Fitting a minibinder to the helical face of an HPt domain

This site asks a binder to cover greasy and charged surface at once. On the target, an HPt domain-containing protein from Actinomycetes, leucine, valine, phenylalanine and methionine side chains share a set of helices with arginines and carboxylates. Burying the former is generally rewarding, while burying the latter without a partner is costly. All structures here were modelled, and every statement about binding is a prediction drawn from them, not a measurement.

The target sequence was MTDNHRPERSGPSGRVCPSVLWALADQVGEGEAAAFMDRFIGLWPQRCHRLHRAVNQHDAEAGLDAALSLSTAASMVGASSLGALASRLHEGISSASTPGAWRDVVAMLDELDQLGNETISDIDRLRRSLMSADEKGHG

The starting binder, of 89 residues, was MDYTESILRIFLRKAKKEDNEQLYELAFNYAFDLASDVDEEEYREKYKDMEELYEILKEKFGKRLDKFQRYKMRILARKLERLKKEYGR

The predicted pose of the binder on its target:
Amino acid sequence: MTDNHRPERSGPSGRVCPSVLWALADQVGEGEAAAFMDRFIGLWPQRCHRLHRAVNQHDAEAGLDAALSLSTAASMVGASSLGALASRLHEGISSASTPGAWRDVVAMLDELDQLGNETISDIDRLRRSLMSADEKGHG
Amino acid sequence: MDYTESILRIFLRKAKKEDNEQLYELAFNYAFDLASDVDEEEYREKYKDMEELYEILKEKFGKRLDKFQRYKMRILARKLERLKKEYGR
């Protein structure tokens, strides 16, 4: 029963796990953790565009690379749901050998857009919460 | 130096100093992601750190990596080769 030692400020629980970010901050410092969050937020449009492009063009090599990169980046910021979706995209692309299989992969792109946008909103809120809860006092 | 500008270097330095497997994993994940999205300037700044990390992980963890980790290591190696071919002069 040792759950909740730090505040979690995401929307519905499960999309982003704040404890991943807090553990990172304990390891490398809060500024570095915030830089991870900023990098993730800033790169999201490009990552999303790369996946859309690869999937719509049936470009397996580009799609596998983009999906694995997204899954890896999501894990670093605790974005569990987005990471799981990226892994499913990777699996789908890896198996896509027919137009029907590609159609199934294309169908995941709408979910990617919605979940990704919600995830970056959650991470932005957690970043602000981290900065304000830690009163580095800066005065 | 620039602790705030070179996150990879911070992770790598701390991982080596503490012999901390979690920090090596973070460094790897960061390098893996970085290698997909590196322009020429970042290549010149960071390629050697990514290459060093790859070699350390191969030597230090090689036989202990699971199947998925070995797959990602192969992909990172391919990304590094591509970067060197594209920007190495």

The binder presented helices 1, 2 and 4 to the target. Each variant carried binder mutations made on the baseline, meaning the best design up to that point.

With Phe11→Val/Glu18→Ser/Tyr71→Phe/Lys72→Leu present, the binder's predicted hold loosened. No reliable pose emerged. In helix 1, Phe11 had covered target Leu24, Val28 and Phe36, while Glu18 only grazed Gln27. In helix 4, Tyr71 had rested on target Leu68 and His90, and Lys72 had hydrogen-bonded to Thr72. Valine has less reach and leucine cannot make that bond, so either end of the interface may have suffered.

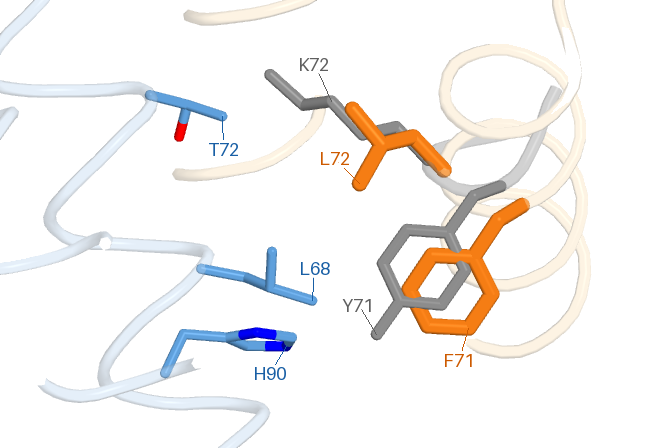
Lys72→Leu and Tyr71→Phe near target Leu68, Thr72 and His90, with old side chains gray, new ones orange and target residues blue. The close-ups each come from a single predicted structure, whose polar contacts are dashed; only those that persist from model to model count as bonds in the text.

The computed affinity of Glu18→Leu/Gln22→Met/Lys72→Met/Lys79→Tyr was far lower than the baseline's. Again the complex could not be placed with confidence. Binder Glu18 and Gln22 had been marginal neighbours of target Gln27. The likelier losses were in helix 4, where methionine could not replace the lysine's bond to target Thr72, nor tyrosine the salt bridge from Lys79 to target Asp65.

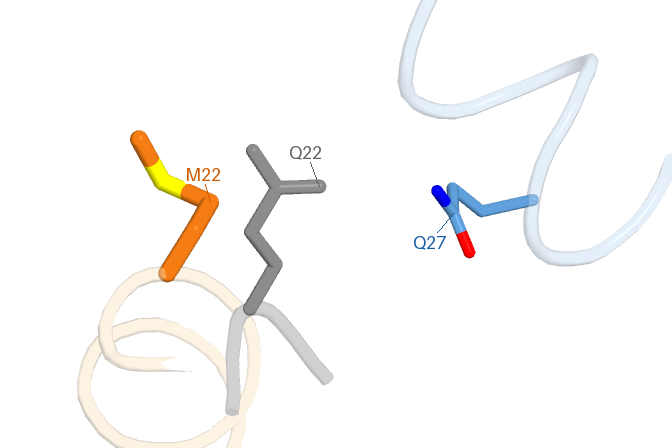
Gln22→Met beside target Gln27, with the variant laid onto the earlier pose.

As a variant of the baseline, Leu34→Asp/Lys72→Met was predicted to be a much weaker binder. It gave no trustworthy pose. Leu34, in helix 2, had just brushed target Arg39, and offering that arginine a carboxylate evidently did not rescue the design. Every variant so far had removed Lys72, which cast suspicion on that change without isolating it.

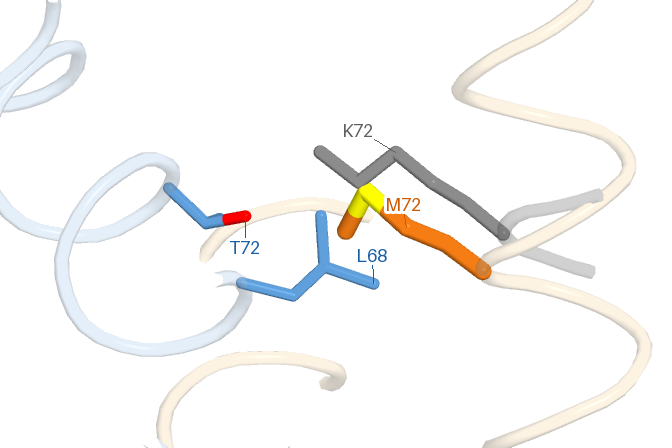
Lys72→Met near target Leu68 and Thr72, with the variant laid onto the earlier pose.

Swapped into the baseline, Asp33→Pro/Lys79→Ala impaired predicted binding. Binder Asp33 had paired with target Arg39 and Arg47 and hydrogen-bonded to Ser69, and Lys79 had paired with target Asp65. Neither replacement carries a charge, and proline may also have distorted helix 2. With the pose undetermined, these costs could not be separated.

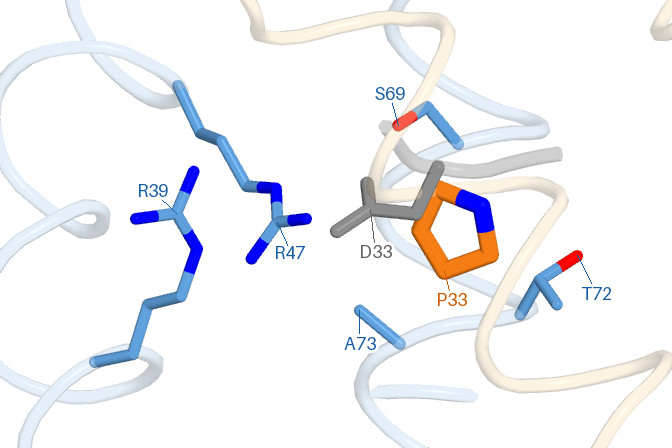
Asp33→Pro near target Arg39, Arg47, Ser69, Thr72 and Ala73.

With Asn29→Glu/Tyr71→Phe, modelled binding suffered. Glu29, in helix 2, lay against target Thr72 and Met76 as the asparagine had, but brought a charge to a partly nonpolar patch. Phe71, lacking only the hydroxyl, retreated to the edge of contact with target Leu68 and His90. Binder Leu26 also came away from target Leu24.

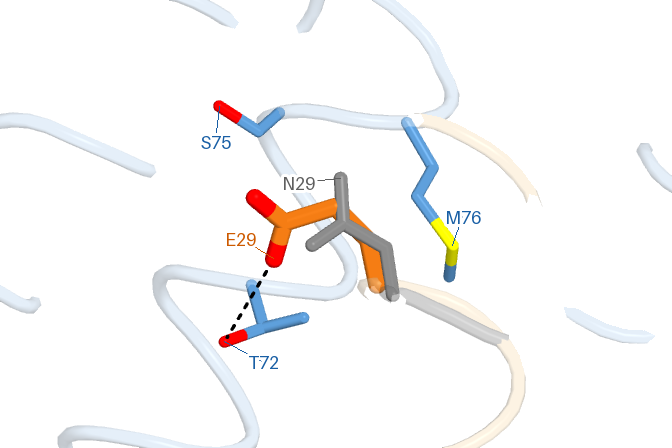
Asn29→Glu near target Thr72, Ser75 and Met76.

By the model's reckoning, Thr4→Ile/Tyr30→Met/Asp33→Val/Glu42→Asp was a far stronger binder than the baseline. The pose shifted. Val33 gave up the aspartate's polar partners and settled on target Thr72 and Ala73. Met30 kept the tyrosine's contact with target Phe36 but exchanged Arg39 for Met76. Ile4 reached target Arg39, where threonine had made no steady contact, and position 42 stayed out of the interface.

Meanwhile binder Asp37 took over the salt bridge to target Arg47, Ser36 hydrogen-bonded to target Asp65, and Tyr3 met target Ala35. Helix 2 seemed to have gained a nonpolar centre while still satisfying the charges beside it, though no single mutation could claim the credit. This design became the baseline.

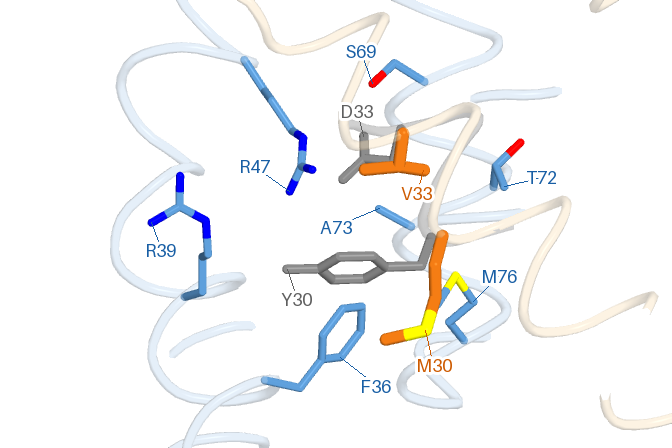
Asp33→Val and Tyr30→Met among target Phe36, Arg39, Arg47, Thr72, Ala73 and Met76.

Once Lys14→Met/Phe32→Met was introduced, the predicted grip loosened sharply. No dependable pose remained. Binder Lys14 had only skimmed target Gln27, whereas Phe32 had lain across target Leu68 and Thr72. Trading that rigid ring for a flexible chain seemed the more probable cause.

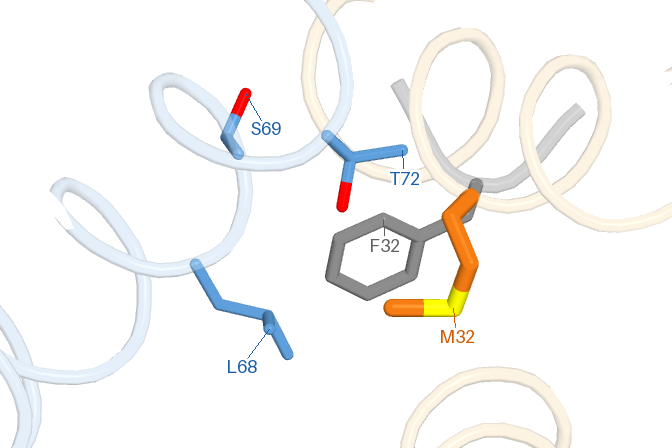
Phe32→Met near target Leu68, Ser69 and Thr72.

For Tyr71→Val/Lys72→Glu/Ile75→Pro/Arg82→Leu, computed affinity fell far below the baseline's. The binding mode became uncertain. Binder Tyr71, Lys72 and Ile75 had surrounded target Leu68, the first two also hydrogen-bonding to target His90 and Thr72, while Arg82 had been at the fringe of target Glu61. Losing a ring, reversing a charge and putting proline into helix 4 offered several plausible explanations.

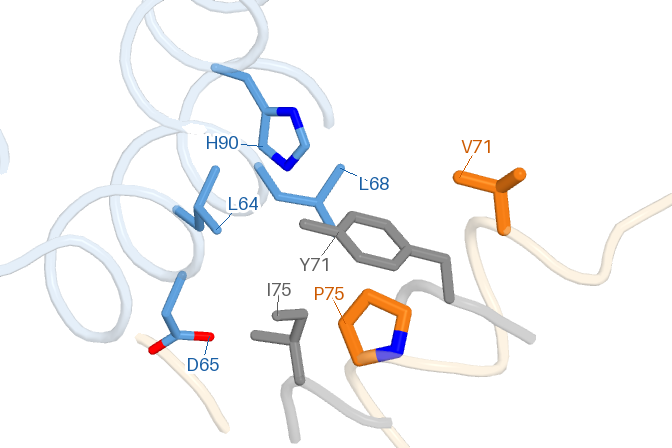
Tyr71→Val and Ile75→Pro near target Leu64, Asp65, Leu68 and His90.

The Phe11→Tyr/Ile75→Val variant was predicted to be a weaker binder. Tyr11 moved from target Val28 to Leu24 and Gln27, hydrogen-bonding to the latter. Val75, one carbon shorter than isoleucine, lost touch with target Asp65 and Leu68. The bonds from binder Ser36 to target Asp65 and from Tyr71 to target His90 also disappeared, so the new hydrogen bond apparently did not repay the losses.

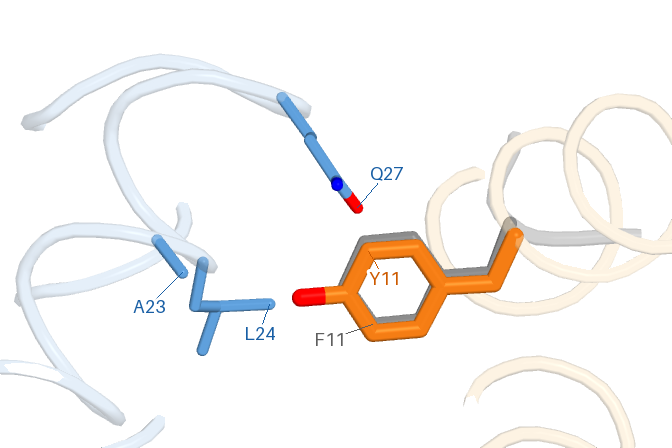
Phe11→Tyr near target Ala23, Leu24 and Gln27, with the old binder laid onto the new pose.

Placed in the baseline, Phe11→Leu/Phe32→Tyr/Phe68→Leu/Arg78→Glu left predicted binding about the same. Leu11 still met target Val28, and Tyr32 kept target Leu68 and Thr72 while adding Ser69. The binder's new Leu68 scarcely reached the target's Leu68, which the phenylalanine had covered, and Glu78 forfeited the salt bridge to target Glu61. Binder Tyr71 also left target His90. Either these contacts were dispensable or gains, including binder Ile10 against target Val28, offset them. The baseline was kept.

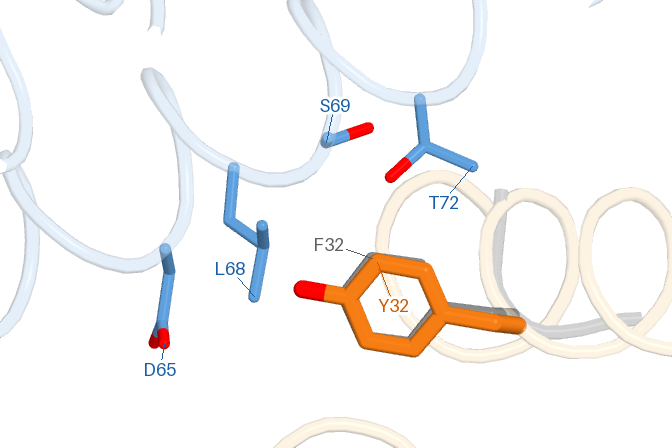
Phe32→Tyr near target Asp65, Leu68, Ser69 and Thr72.

With Ile7→His/Met30→Val/Asp37→Leu/Tyr71→Thr, modelled binding declined. His7 moved from target Glu32 to Ala35 and Phe36, and Val30 retained the methionine's partners. Leu37 lay against target Leu43 and Arg47 and kept a backbone bond to Gln46, but surrendered salt bridges to Arg47 and Arg50 and a hydrogen bond to Ser69. Leaving those arginines without the carboxylate was probably costly. Thr71 also fell short of target Leu68 and His90.

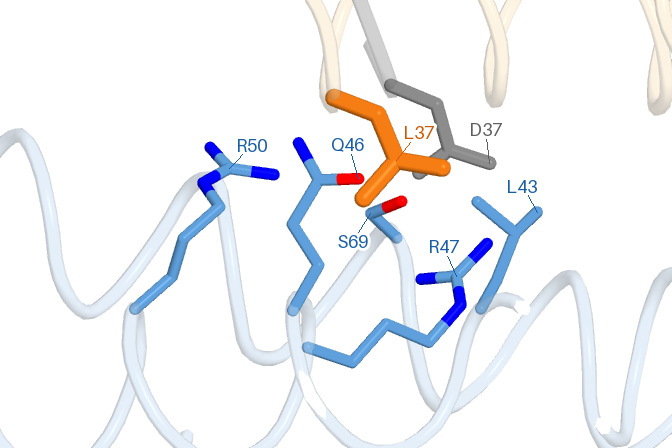
Asp37→Leu among target Leu43, Gln46, Arg47, Arg50 and Ser69.

The model judged Arg13→Glu/Ile75→Leu/Arg78→Glu/Arg82→Lys a far weaker binder than the baseline. Position 13 made no steady contact before or after. Leu75 left target Asp65 and only grazed Leu68, and neither Glu78 nor Lys82 engaged target Glu61. Since Arg78→Glu had been tolerated in other company, the altered branching at 75, or the added negative charge overall, may have mattered more than that salt bridge.

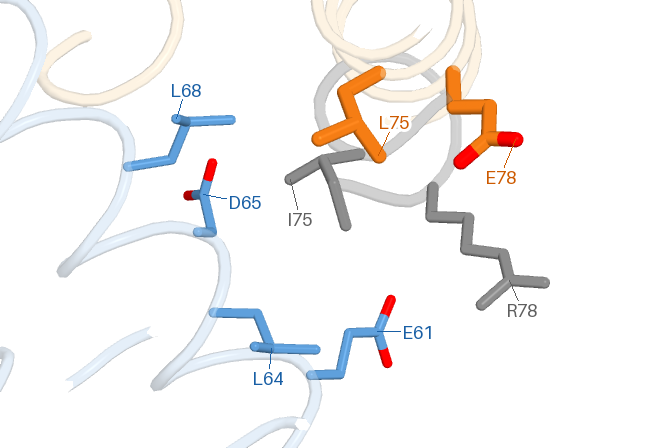
Ile75→Leu and Arg78→Glu near target Glu61, Leu64, Asp65 and Leu68.

Given Ile4→Val/Lys14→Met/Leu23→Tyr/Asn29→Glu, the predicted hold slackened greatly. Yet each position kept its target neighbours: Arg39 for 4, Gln27 for 14 and 23, and Thr72 and Met76 for 29. Binder Ser36 lost its bond to target Asp65, but so it had in a variant that held level. The contacts did not explain the drop, although glutamate at 29 had now accompanied two declines.

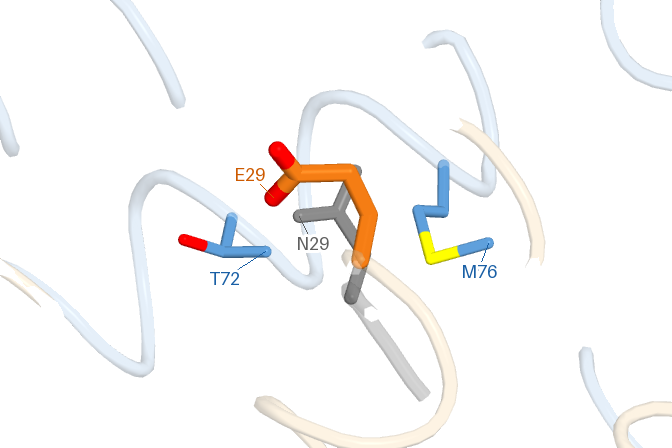
Asn29→Glu against target Thr72 and Met76.

The expected affinity of Met30→Ala/Phe32→His/Tyr71→Leu/Arg78→Tyr was much lower than the baseline's. Ala30 lost target Phe36 and hardly reached Met76. His32 and Leu71 both kept target Leu68 but let go of Thr72 and His90, respectively, and Tyr78 had no steady partner in place of target Glu61. Thinner packing along both helices 2 and 4 was the natural reading.

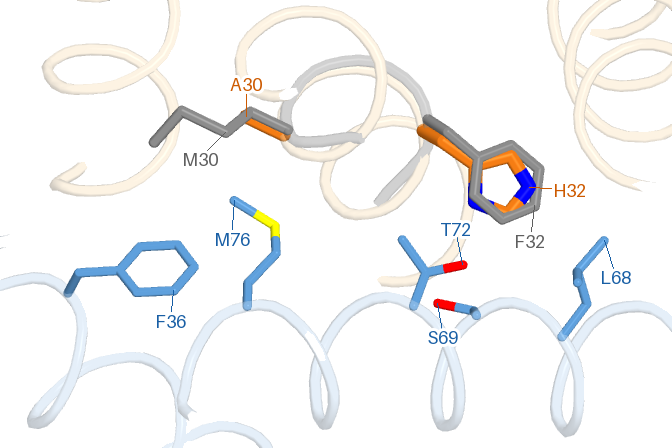
Phe32→His and Met30→Ala near target Phe36, Leu68, Thr72 and Met76.

Relative to the baseline, Leu23→Gln/Asp39→Ser/Arg78→Tyr/Lys79→Arg was a weaker binder in the model. Gln23 drew back from target Gln27, Ser39 lost a faint loop contact with target Gln46, and Tyr78 again abandoned target Glu61. Arg79 preserved the salt bridge to target Asp65 and gained a bond to Ser69. However, binder Asp37 lost its own bond to that serine, and Ser36 and Ile75 left target Asp65, suggesting that the bulkier arginine disturbed its neighbours.

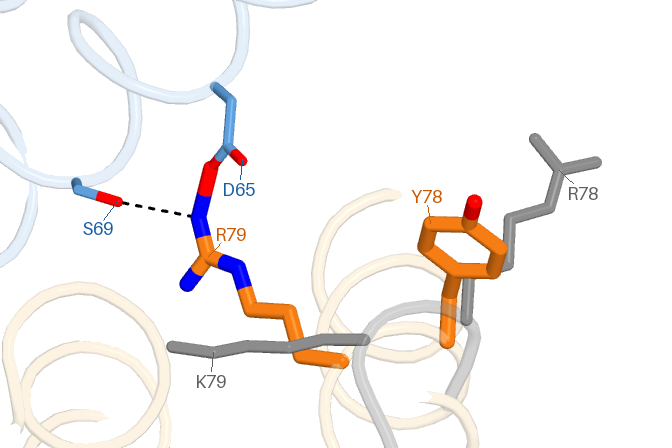
Lys79→Arg and Arg78→Tyr near target Asp65 and Ser69, with the old binder laid onto the new pose.

Introduced into the baseline, Phe11→Leu/Leu34→Phe boosted predicted binding. Leu11 maintained the contact with target Val28. Phe34 reached target Phe36 and Arg39, where leucine had lacked a steady partner, and an aromatic ring suits both another ring and an arginine's flat face. Binder Tyr3 gained target Phe36, Met30 gained target Leu24, and Lys14 hydrogen-bonded to target Gln27, although Ile4 left target Arg39. The new ring was the likelier contributor, but neither mutation was tested alone. Both were carried forward.

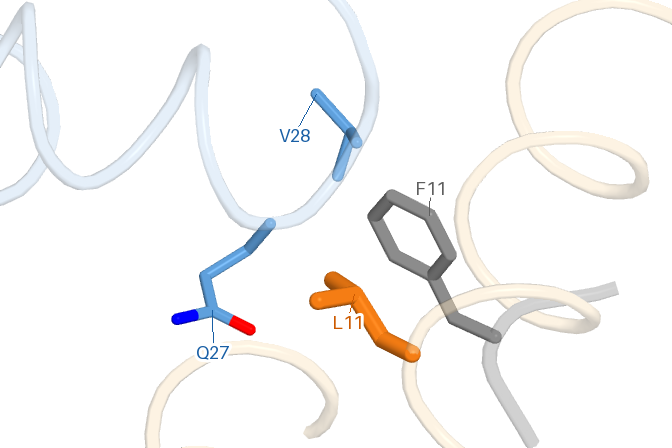
Phe11→Leu beside target Gln27 and Val28.

With Ile7→Asp/Asn29→Tyr, computed binding deteriorated badly. No convincing pose was found. Binder Ile7 had lain against target Glu32, so aspartate there would probably be repelled. Tyrosine may also have been too large for the place Asn29 occupied against target Thr72 and Met76.

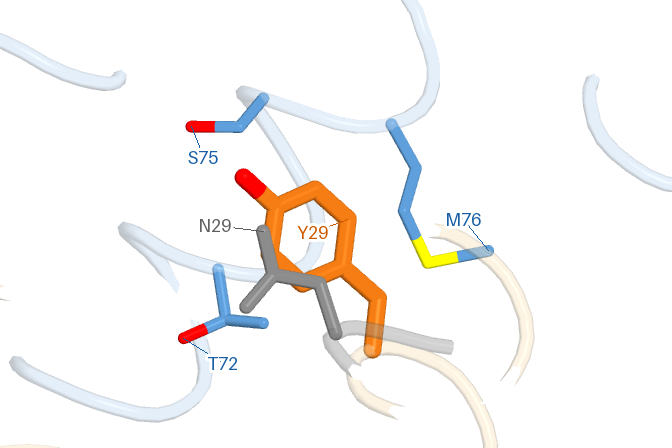
Asn29→Tyr near target Thr72, Ser75 and Met76.

The best design overall therefore carried Thr4→Ile/Phe11→Leu/Tyr30→Met/Asp33→Val/Leu34→Phe/Glu42→Asp. It had a confidently modelled interface and was predicted to bind far better than the starting design.

Its sequence was MDYIESILRILLRKAKKEDNEQLYELAFNMAFVFASDVDEEDYREKYKDMEELYEILKEKFGKRLDKFQRYKMRILARKLERLKKEYGR

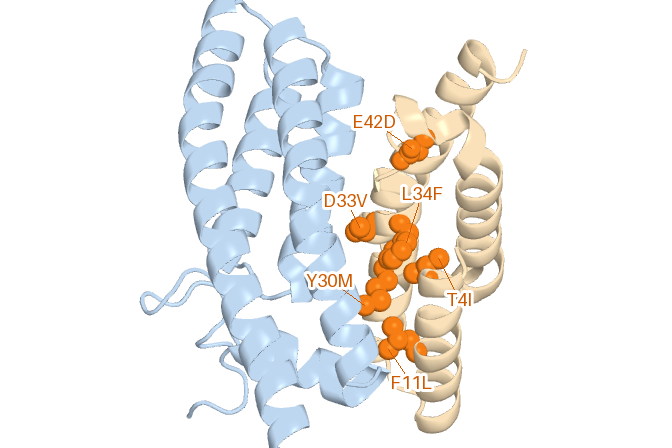
The final complex, with the target pale blue, the binder pale orange and side chains that differ from the start as orange spheres.

For this target, the predictions favor a nonpolar centre on binder helix 2: methionine at 30 against target Leu24, Phe36 and Met76, valine at 33 against target Thr72 and Ala73, an aromatic ring at 32 over target Leu68, and another at 34 against target Phe36 and Arg39. Beside it they favor a small, neutral asparagine at 29 and a carboxylate at 37 for target Arg47. Helix 1 contributes Tyr3, Ile7 and Leu11 along the target stretch from Val28 to Arg39. On helix 4, the preferred arrangement keeps Tyr71, Lys72 and Ile75 around target Leu68, with Lys79 facing target Asp65.

The predictions argue against proline in the contact helices, acidic residues at binder positions 7, 29 and 34, shrinking the side chains at 30 or 71, and even conservative swaps at 75. Because mutations always came in groups, each of these preferences remains an inference.